# Interface mutations in a minibinder against a DUF4031 domain-containing protein

The target is a DUF4031 domain-containing protein.

Target sequence: MTVYVDSLMSRGWKMRGHSVKNCHMFTDGDISELHDMAEAIGMKRSWFQNKRVPHYDLREVRRNDAIKLGAVSVTNREAVLIWRKMK

Starting binder sequence: GKLEFEEFFLFELSGGQRKIFRKLYEDFEQQRDQLEEFFQEEVREILREHRGGSKSVRKEIQELRREFQEIMQTMFKQFIRRFREELEEQ

Predicted starting complex, target first:
Amino acid sequence: MTVYVDSLMSRGWKMRGHSVKNCHMFTDGDISELHDMAEAIGMKRSWFQNKRVPHYDLREVRRNDAIKLGAVSVTNREAVLIWRKMK
Amino acid sequence: GKLEFEEFFLFELSGGQRKIFRKLYEDFEQQRDQLEEFFQEEVREILREHRGGSKSVRKEIQELRREFQEIMQTMFKQFIRRFREELEEQ
């Protein structure tokens, strides 16, 4: 059971000329592991996206924190392959 | 107000239309929460960049709040438009 993070991508929002970039954090295992990781890196539970692929959106600092705690960095192509298997 | 409008409109909707409204509203709320987090991070960056006291910090935060509000208004208008489109399909 593994918690993954994909690549940072722009969301199309800009403030101060800065584009917001987020990645997805998700798991192919027990959802409790995803929520535990989110709490450990300081995310609020209300930020959880309970969609087809349950996930959290992370900015770069929190992405780095998740990797330090054992999240596995994957490419966007690798993420899609994992998502397809989670059906 | 806005909450009164939503409560009244939900009362008149079918069960299927209520489900659509809640799905669209939940998506809007999640985007709003993410935008609020981004705004707060940018405020922290401004404070870090001006450690030691800059008179321009207040002005920069005011401009940032204005940009945040404009994006928020756009997101809300998109939510309303999507819901109206769903109702017109009925």
């Amino acid at each position: 059971m593994t918690v993954y993070v994909d690549s940072l991508m722009s969301r199309g929002w800009k403030m101060r000329g800065h584009s917001v970039k987020n990645c997805h954090m998700f798991t192919d295992g027990d959802i409790s592991e995803l929520h535990d990781m989110a709490e450990a890196i300081g995310m609020k539970r209300s930020w959880f996206q309970n969609k087809r692929v349950p996930h959290y959106d992370l900015r770069e600092v929190r992405r780095n924190d998740a990797i330090k705690l054992g999240a596995v960095s994957v490419t966007n192509r690798e993420a899609v392959l994992i998502w397809r298997k989670m059906k | 107000g806005k909450l009164e409008f939503e409560e009244f409109f939900l009362f008149e909707l079918s069960g299927g239309q209520r489900k659509i409204f809640r799905k669209l509203y939940e998506d809007f709320e999640q985007q709003r929460d993410q935008l609020e987090e981004f705004f707060q991070e940018e405020v922290r960056e401004i404070l870090r960049e001006h450690r030691g006291g800059s008179k321009s910090v207040r002005k920069e935060i005011q401009e940032l709040r204005r940009e945040f509000q404009e994006i928020m208004q756009t997101m809300f208008k998109q939510f309303i438009r999507r819901f109206r489109e769903e109702l017109e399909e009925q």

All structures and binding outcomes here are computed predictions, with no measurements behind them.

## The surface around target W13, M15 and R16

Trial 1. If L35V, F38L and F39H are applied to the starting binder, predicted binding stays about flat. On binder helix 2, V35 keeps target W13 but loses M15, L38 keeps target M15 and V20 but loses R59, and H39 only grazes M15. New hydrogen bonds from binder Q30 to target S46 and Q49 may offset the reduced packing. The starting design is kept.

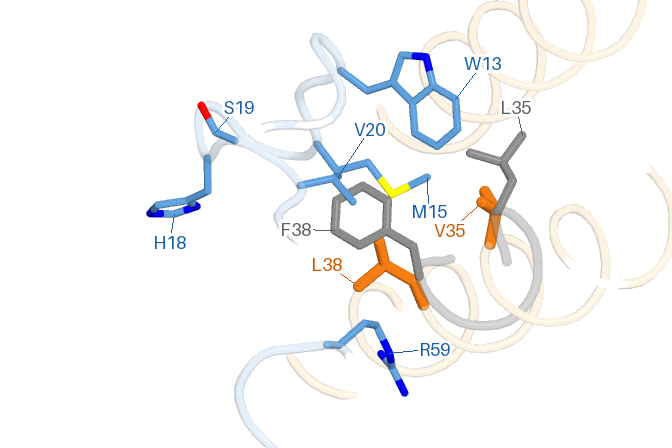
F38L and L35V near target W13, M15, V20 and R59, with old side chains gray, new ones orange and target residues blue. Here and below, any dashes link polar atoms that lie close in one sampled model; a bond that most other predictions lack is treated as absent in the text.

Trial 2. Predicted binding after F38V, E49L and E67H deteriorates, and no reliable complex emerges. Binder F38 originally covers target M15, V20 and R59, while binder E49 and E67 hold target R16 by its charge and backbone, respectively. Shrinking the ring or removing the acids could each contribute.

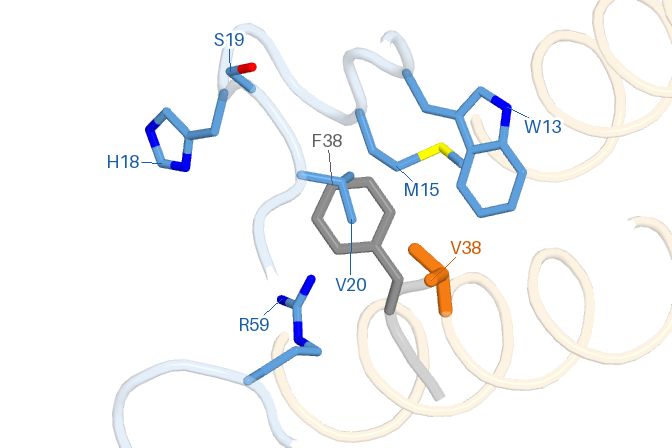
F38V near target M15, V20 and R59.

Trial 3. Introducing Q30G, L35M and E42A is predicted to lower binding, leaving the binder's placement uncertain. Alanine cannot reproduce the salt bridge from binder E42 to target R16, and methionine may fit target W13 and M15 less well than leucine. Binder Q30 has little contact to lose.

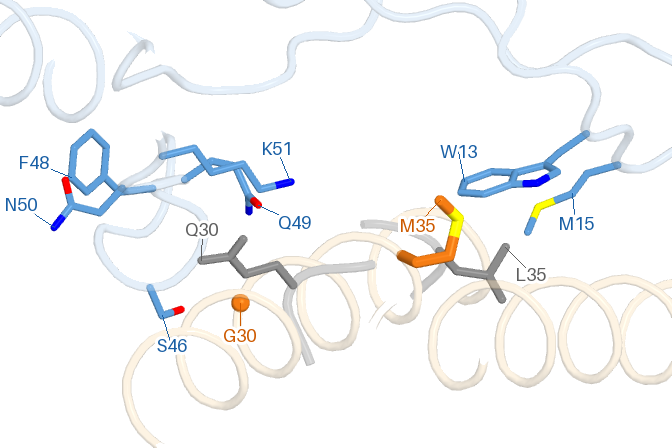
L35M and Q30G near target W13, M15, Q49 and K51.

Trial 4. The Q34Y, L64W and F68K combination hurts predicted binding and yields no dependable pose. The original side chains lie against target W13, M15 and R16. The larger rings may crowd this surface, and lysine puts a charge where phenylalanine meets the nonpolar M15.

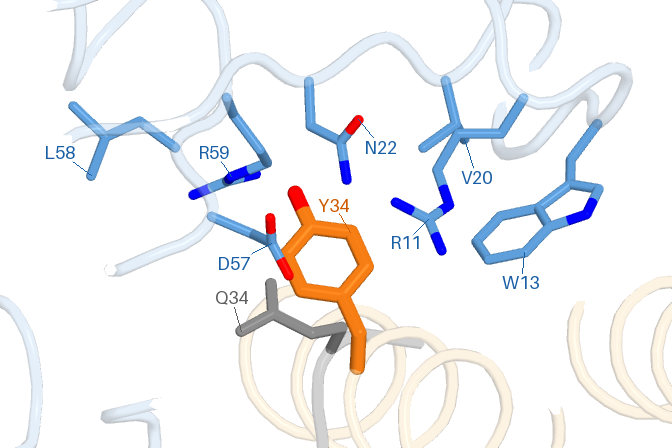
Q34Y near target W13, D57 and R59.

Trial 5. With Q31N, L35H and F68Y, predicted binding falls below that of the starting design, and docking is unresolved. Binder Q31 is peripheral, but L35 and F68 both touch target M15, which may be less suited to two more polar neighbors.

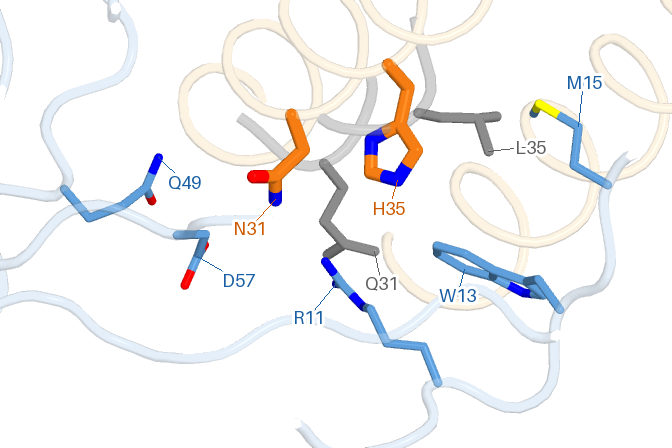
L35H and Q31N near target R11, W13 and M15.

Trial 6. For E41R, E49D and F68H, the computed verdict is unfavorable, with no trustworthy pose. Arginine reverses the charge that pairs with target R62, aspartate shortens the reach toward target R16, and histidine offers target M15 a more polar ring. Their effects cannot be separated.

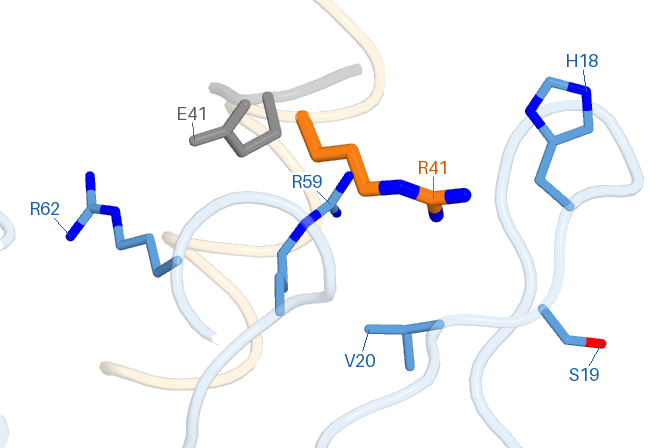
E41R near target R59 and R62, with the variant overlaid on the earlier pose.

Trial 7. If E41A, I46L and E67D are applied, binding is expected to go down. The binder cannot be placed reliably, perhaps because it gives up the salt bridge to target R62 while reshaping two contacts with target R16. The starting design remains the best so far.

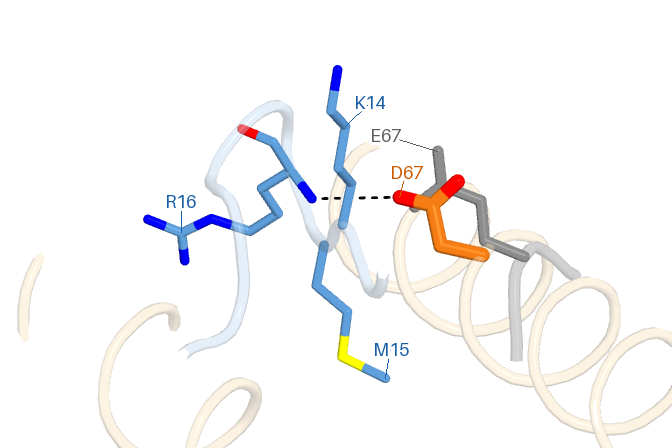
E67D near target K14, M15 and R16.

## The target loop from Q49 to K51

Trial 8. Modelled binding after D27N, Q30G and D33G improves greatly. Binder D27 has no stable partner, whereas N27 rests against target Q49 and K51, hydrogen-bonds to Q49 through its own backbone, and bonds to the backbone of target N50. Binder K23 and Q31 also engage this loop, although binder F39 and E67 lose packing on target M15.

The glycines make little contact and may let helix 2 approach more closely, but no single mutation can be credited. All three are carried forward.

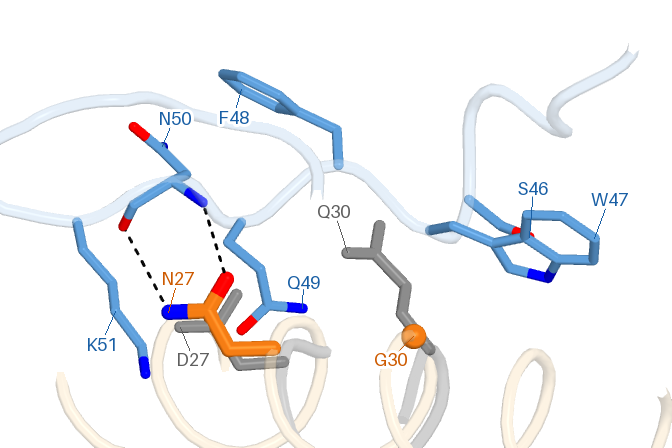
D27N and Q30G near target Q49, N50 and K51, with the old binder overlaid on the new pose.

Trial 9. Introducing Q31K, L35N and E42A leaves predicted binding about the same. Binder K31 still touches target Q49 but loses the hydrogen bond and approaches the like-charged target K51. Binder N35 leaves target M15, and A42 gives up the salt bridge to target R16. The contacts do not explain why these losses are tolerated, and the mutations are not kept.

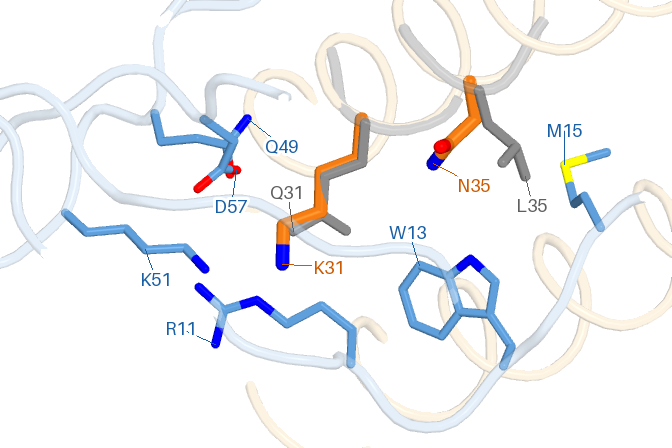
Q31K and L35N near target M15, Q49 and K51.

Trial 10. The K23N, S56Q and R82D combination helps predicted binding and is carried forward. Binder K23 merely leans on target N50, whereas N23 hydrogen-bonds to both its side chain and its backbone. Binder positions 56 and 82 have no persistent contact in this model, so the amide pairing is the likeliest explanation, although it is not tested alone.

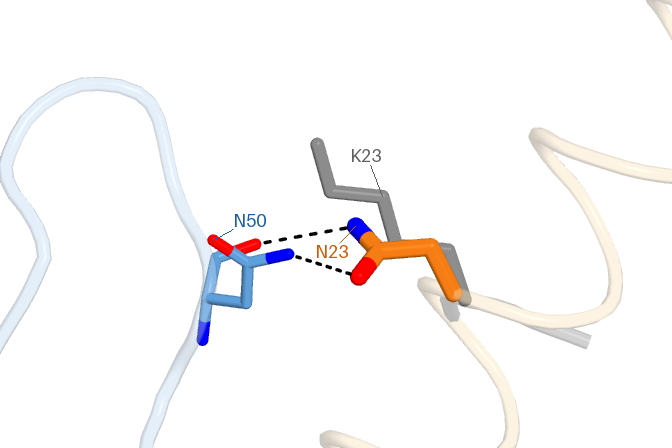
K23N beside target N50.

## Target W47, D57 and the loop from G12 to G17

Trial 11. With Q34Y, L64M and E67R, predicted binding deteriorates sharply versus the best design so far. Binder Q34 by now lies on target W47 and hydrogen-bonds to the D57 backbone, and tyrosine trades both for packing on target D57 and R59. Binder R67 bonds to the backbone of target K14 instead of R16, bringing positive charge to an already basic loop. Binder M64 keeps its partners, so the other two mutations are the likelier causes.

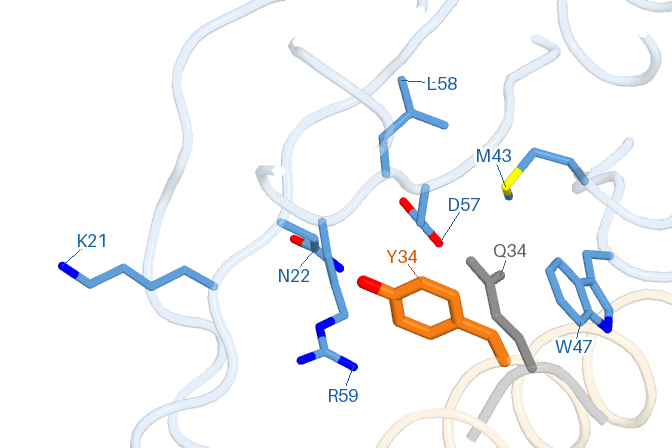
Q34Y near target W47, D57 and R59.

Trial 12. For I46D, E49Y and I71Y, the prediction is strongly unfavorable. Binder D46 replaces packing on target R16 with a salt bridge, while Y49 loses the existing bridge. Binder Y71 keeps target W13, but both it and binder F68 lose target M15. A relocated ion pair apparently cannot make up for the lost packing.

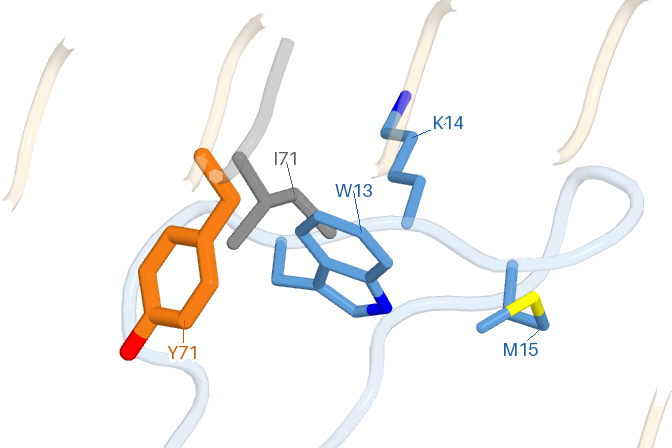
I71Y near target W13, K14 and M15.

Trial 13. If Q34M and E45A are applied, predicted binding drops steeply. Binder M34 leaves target W47 and D57 for V20 and N22, and binder Q31 loses its hold on target Q49. Binder position 45 only brushes target R16 before and after, which suggests that the missing glutamine amide matters more than the added nonpolar contact.

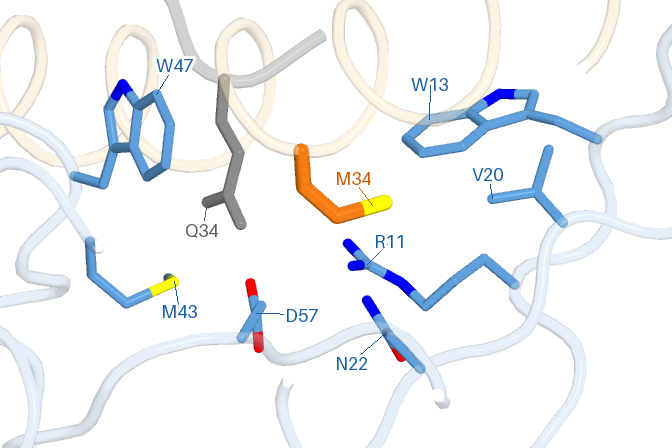
Q34M near target V20, N22, W47 and D57.

Trial 14. Computed binding after I71N and M75I improves. On binder helix 3, both positions keep target W13, and N71 exchanges packing on target M15 for a hydrogen bond to the K14 backbone. Binder E60 gains a salt bridge to target R16, while binder E37 loses one to target R62. A small amide may suit the loop's exposed backbone, though I75 may also contribute. Both mutations are carried forward.

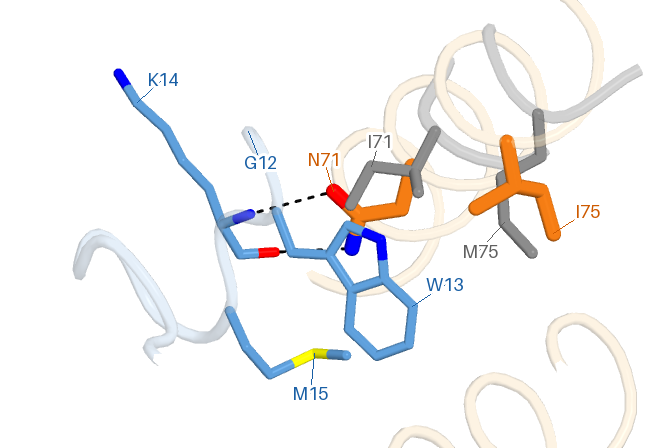
I71N and M75I near target W13, K14 and M15.

Trial 15. Introducing E37I and E67R is predicted to lower binding greatly, and no credible complex results. In the best design so far, binder E37 rests on target W47, while binder E67 lies along target K14 to R16 and bonds to the R16 and G17 backbone. An arginine side chain cannot accept hydrogen bonds as glutamate does and may be repelled here. E67R also appears in trial 11, but is never tested alone.

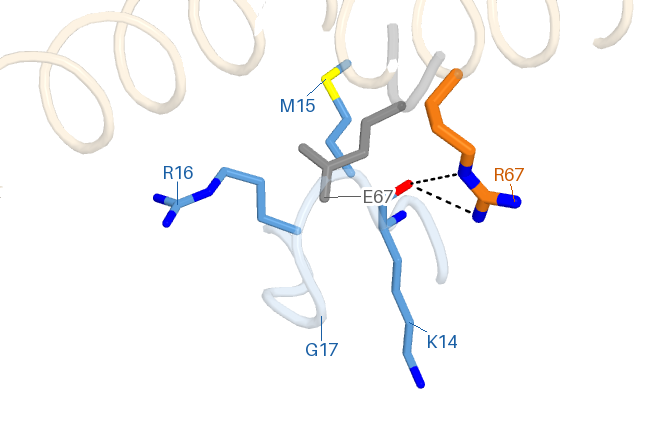
E67R near target K14, M15, R16 and G17.

Trial 16. The N23R, F38L and T74M combination is roughly neutral for predicted binding and is not kept. Binder R23 retains the backbone bond to target N50 but loses the side-chain bond. Binder L38 preserves contact with target M15, V20 and R59, and binder M74 now reaches target G12. As in trial 1, leucine seems an adequate substitute for the ring.

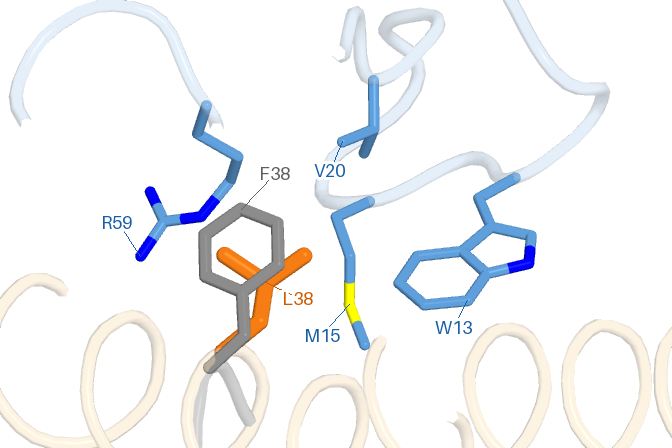
F38L near target M15, V20 and R59.

## The surface around target Q49, K51 and D57

Trial 17. With L3M and Q31K, predicted binding holds about steady versus the best design so far, which is retained. Binder position 3 makes no lasting target contact. Binder K31 stays against target Q49 and gains a salt bridge to D57, possibly offset by repulsion from target K51.

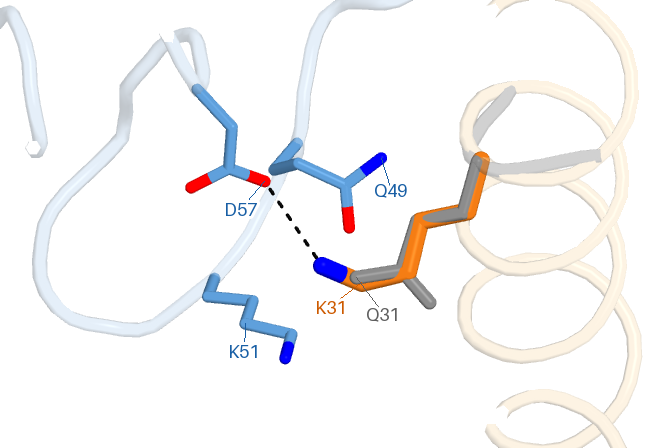
Q31K near target Q49, K51 and D57.

Trial 18. For N27Q, E37Q and D82G, the computed result is strongly unfavorable. The pose shifts, the longer binder Q27 loses target Q49 and N50, and binder N23 loses its bonds to N50. Glycine removes the salt bridge that binder D82 now makes with target K51. Binder Q37 keeps target W47 and adds a bond to the D57 backbone, apparently too little to compensate.

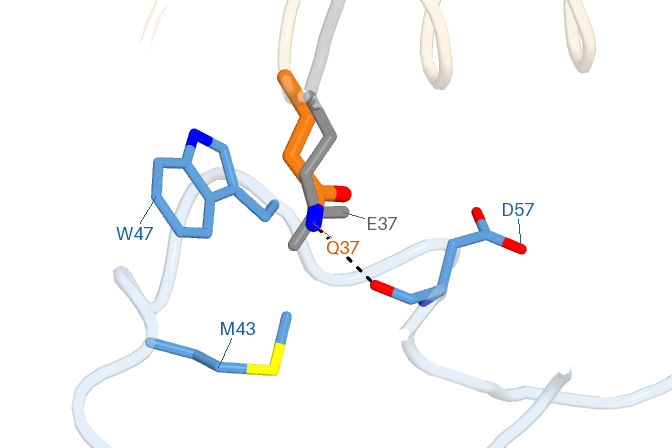
E37Q near target M43, W47 and D57, with the old binder overlaid on the new pose.

## The whole interface

The best design overall comes from trial 14 and is predicted to bind far better than the start, with a confidently modelled interface. It carries K23N, D27N, Q30G, D33G, S56Q, I71N, M75I and R82D.

Final binder sequence: GKLEFEEFFLFELSGGQRKIFRNLYENFEGQRGQLEEFFQEEVREILREHRGGSKQVRKEIQELRREFQENMQTIFKQFIRDFREELEEQ

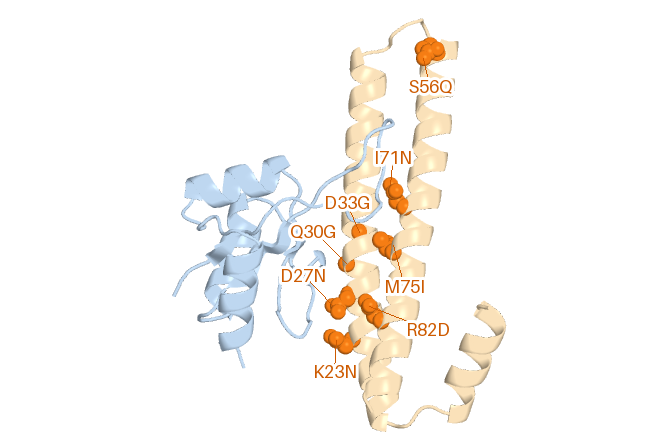
The final complex, with the target pale blue, the binder pale orange and side chains that differ from the start as orange spheres.

The predictions favor a binder that holds two target loops at once, although each positional preference is inferred from grouped mutations. At target Q49 and N50, they favor short amides at binder positions 23 and 27, accompanied by glycines at 30 and 33. Binder Q34 links target W47 to the D57 backbone, and binder D82 pairs with target K51.

At target W13 and M15, they favor nonpolar side chains at binder positions 38, 64 and 75, with asparagine at 71 to bond to the loop backbone. The basic target residues are met by acids: binder E49, E60 and E67 around R16, and binder E41 at R59. Leucine at binder position 38 and lysine at 31 appear tolerated, as does the loss of L35 and E42 once the Q49 loop is engaged.

The predictions argue against tyrosine or methionine at binder position 34, a longer amide at 27 and tyrosine at 71. Every tested combination that replaces binder E37, E41, I46, E49, E67 or F68 is also predicted to bind worse.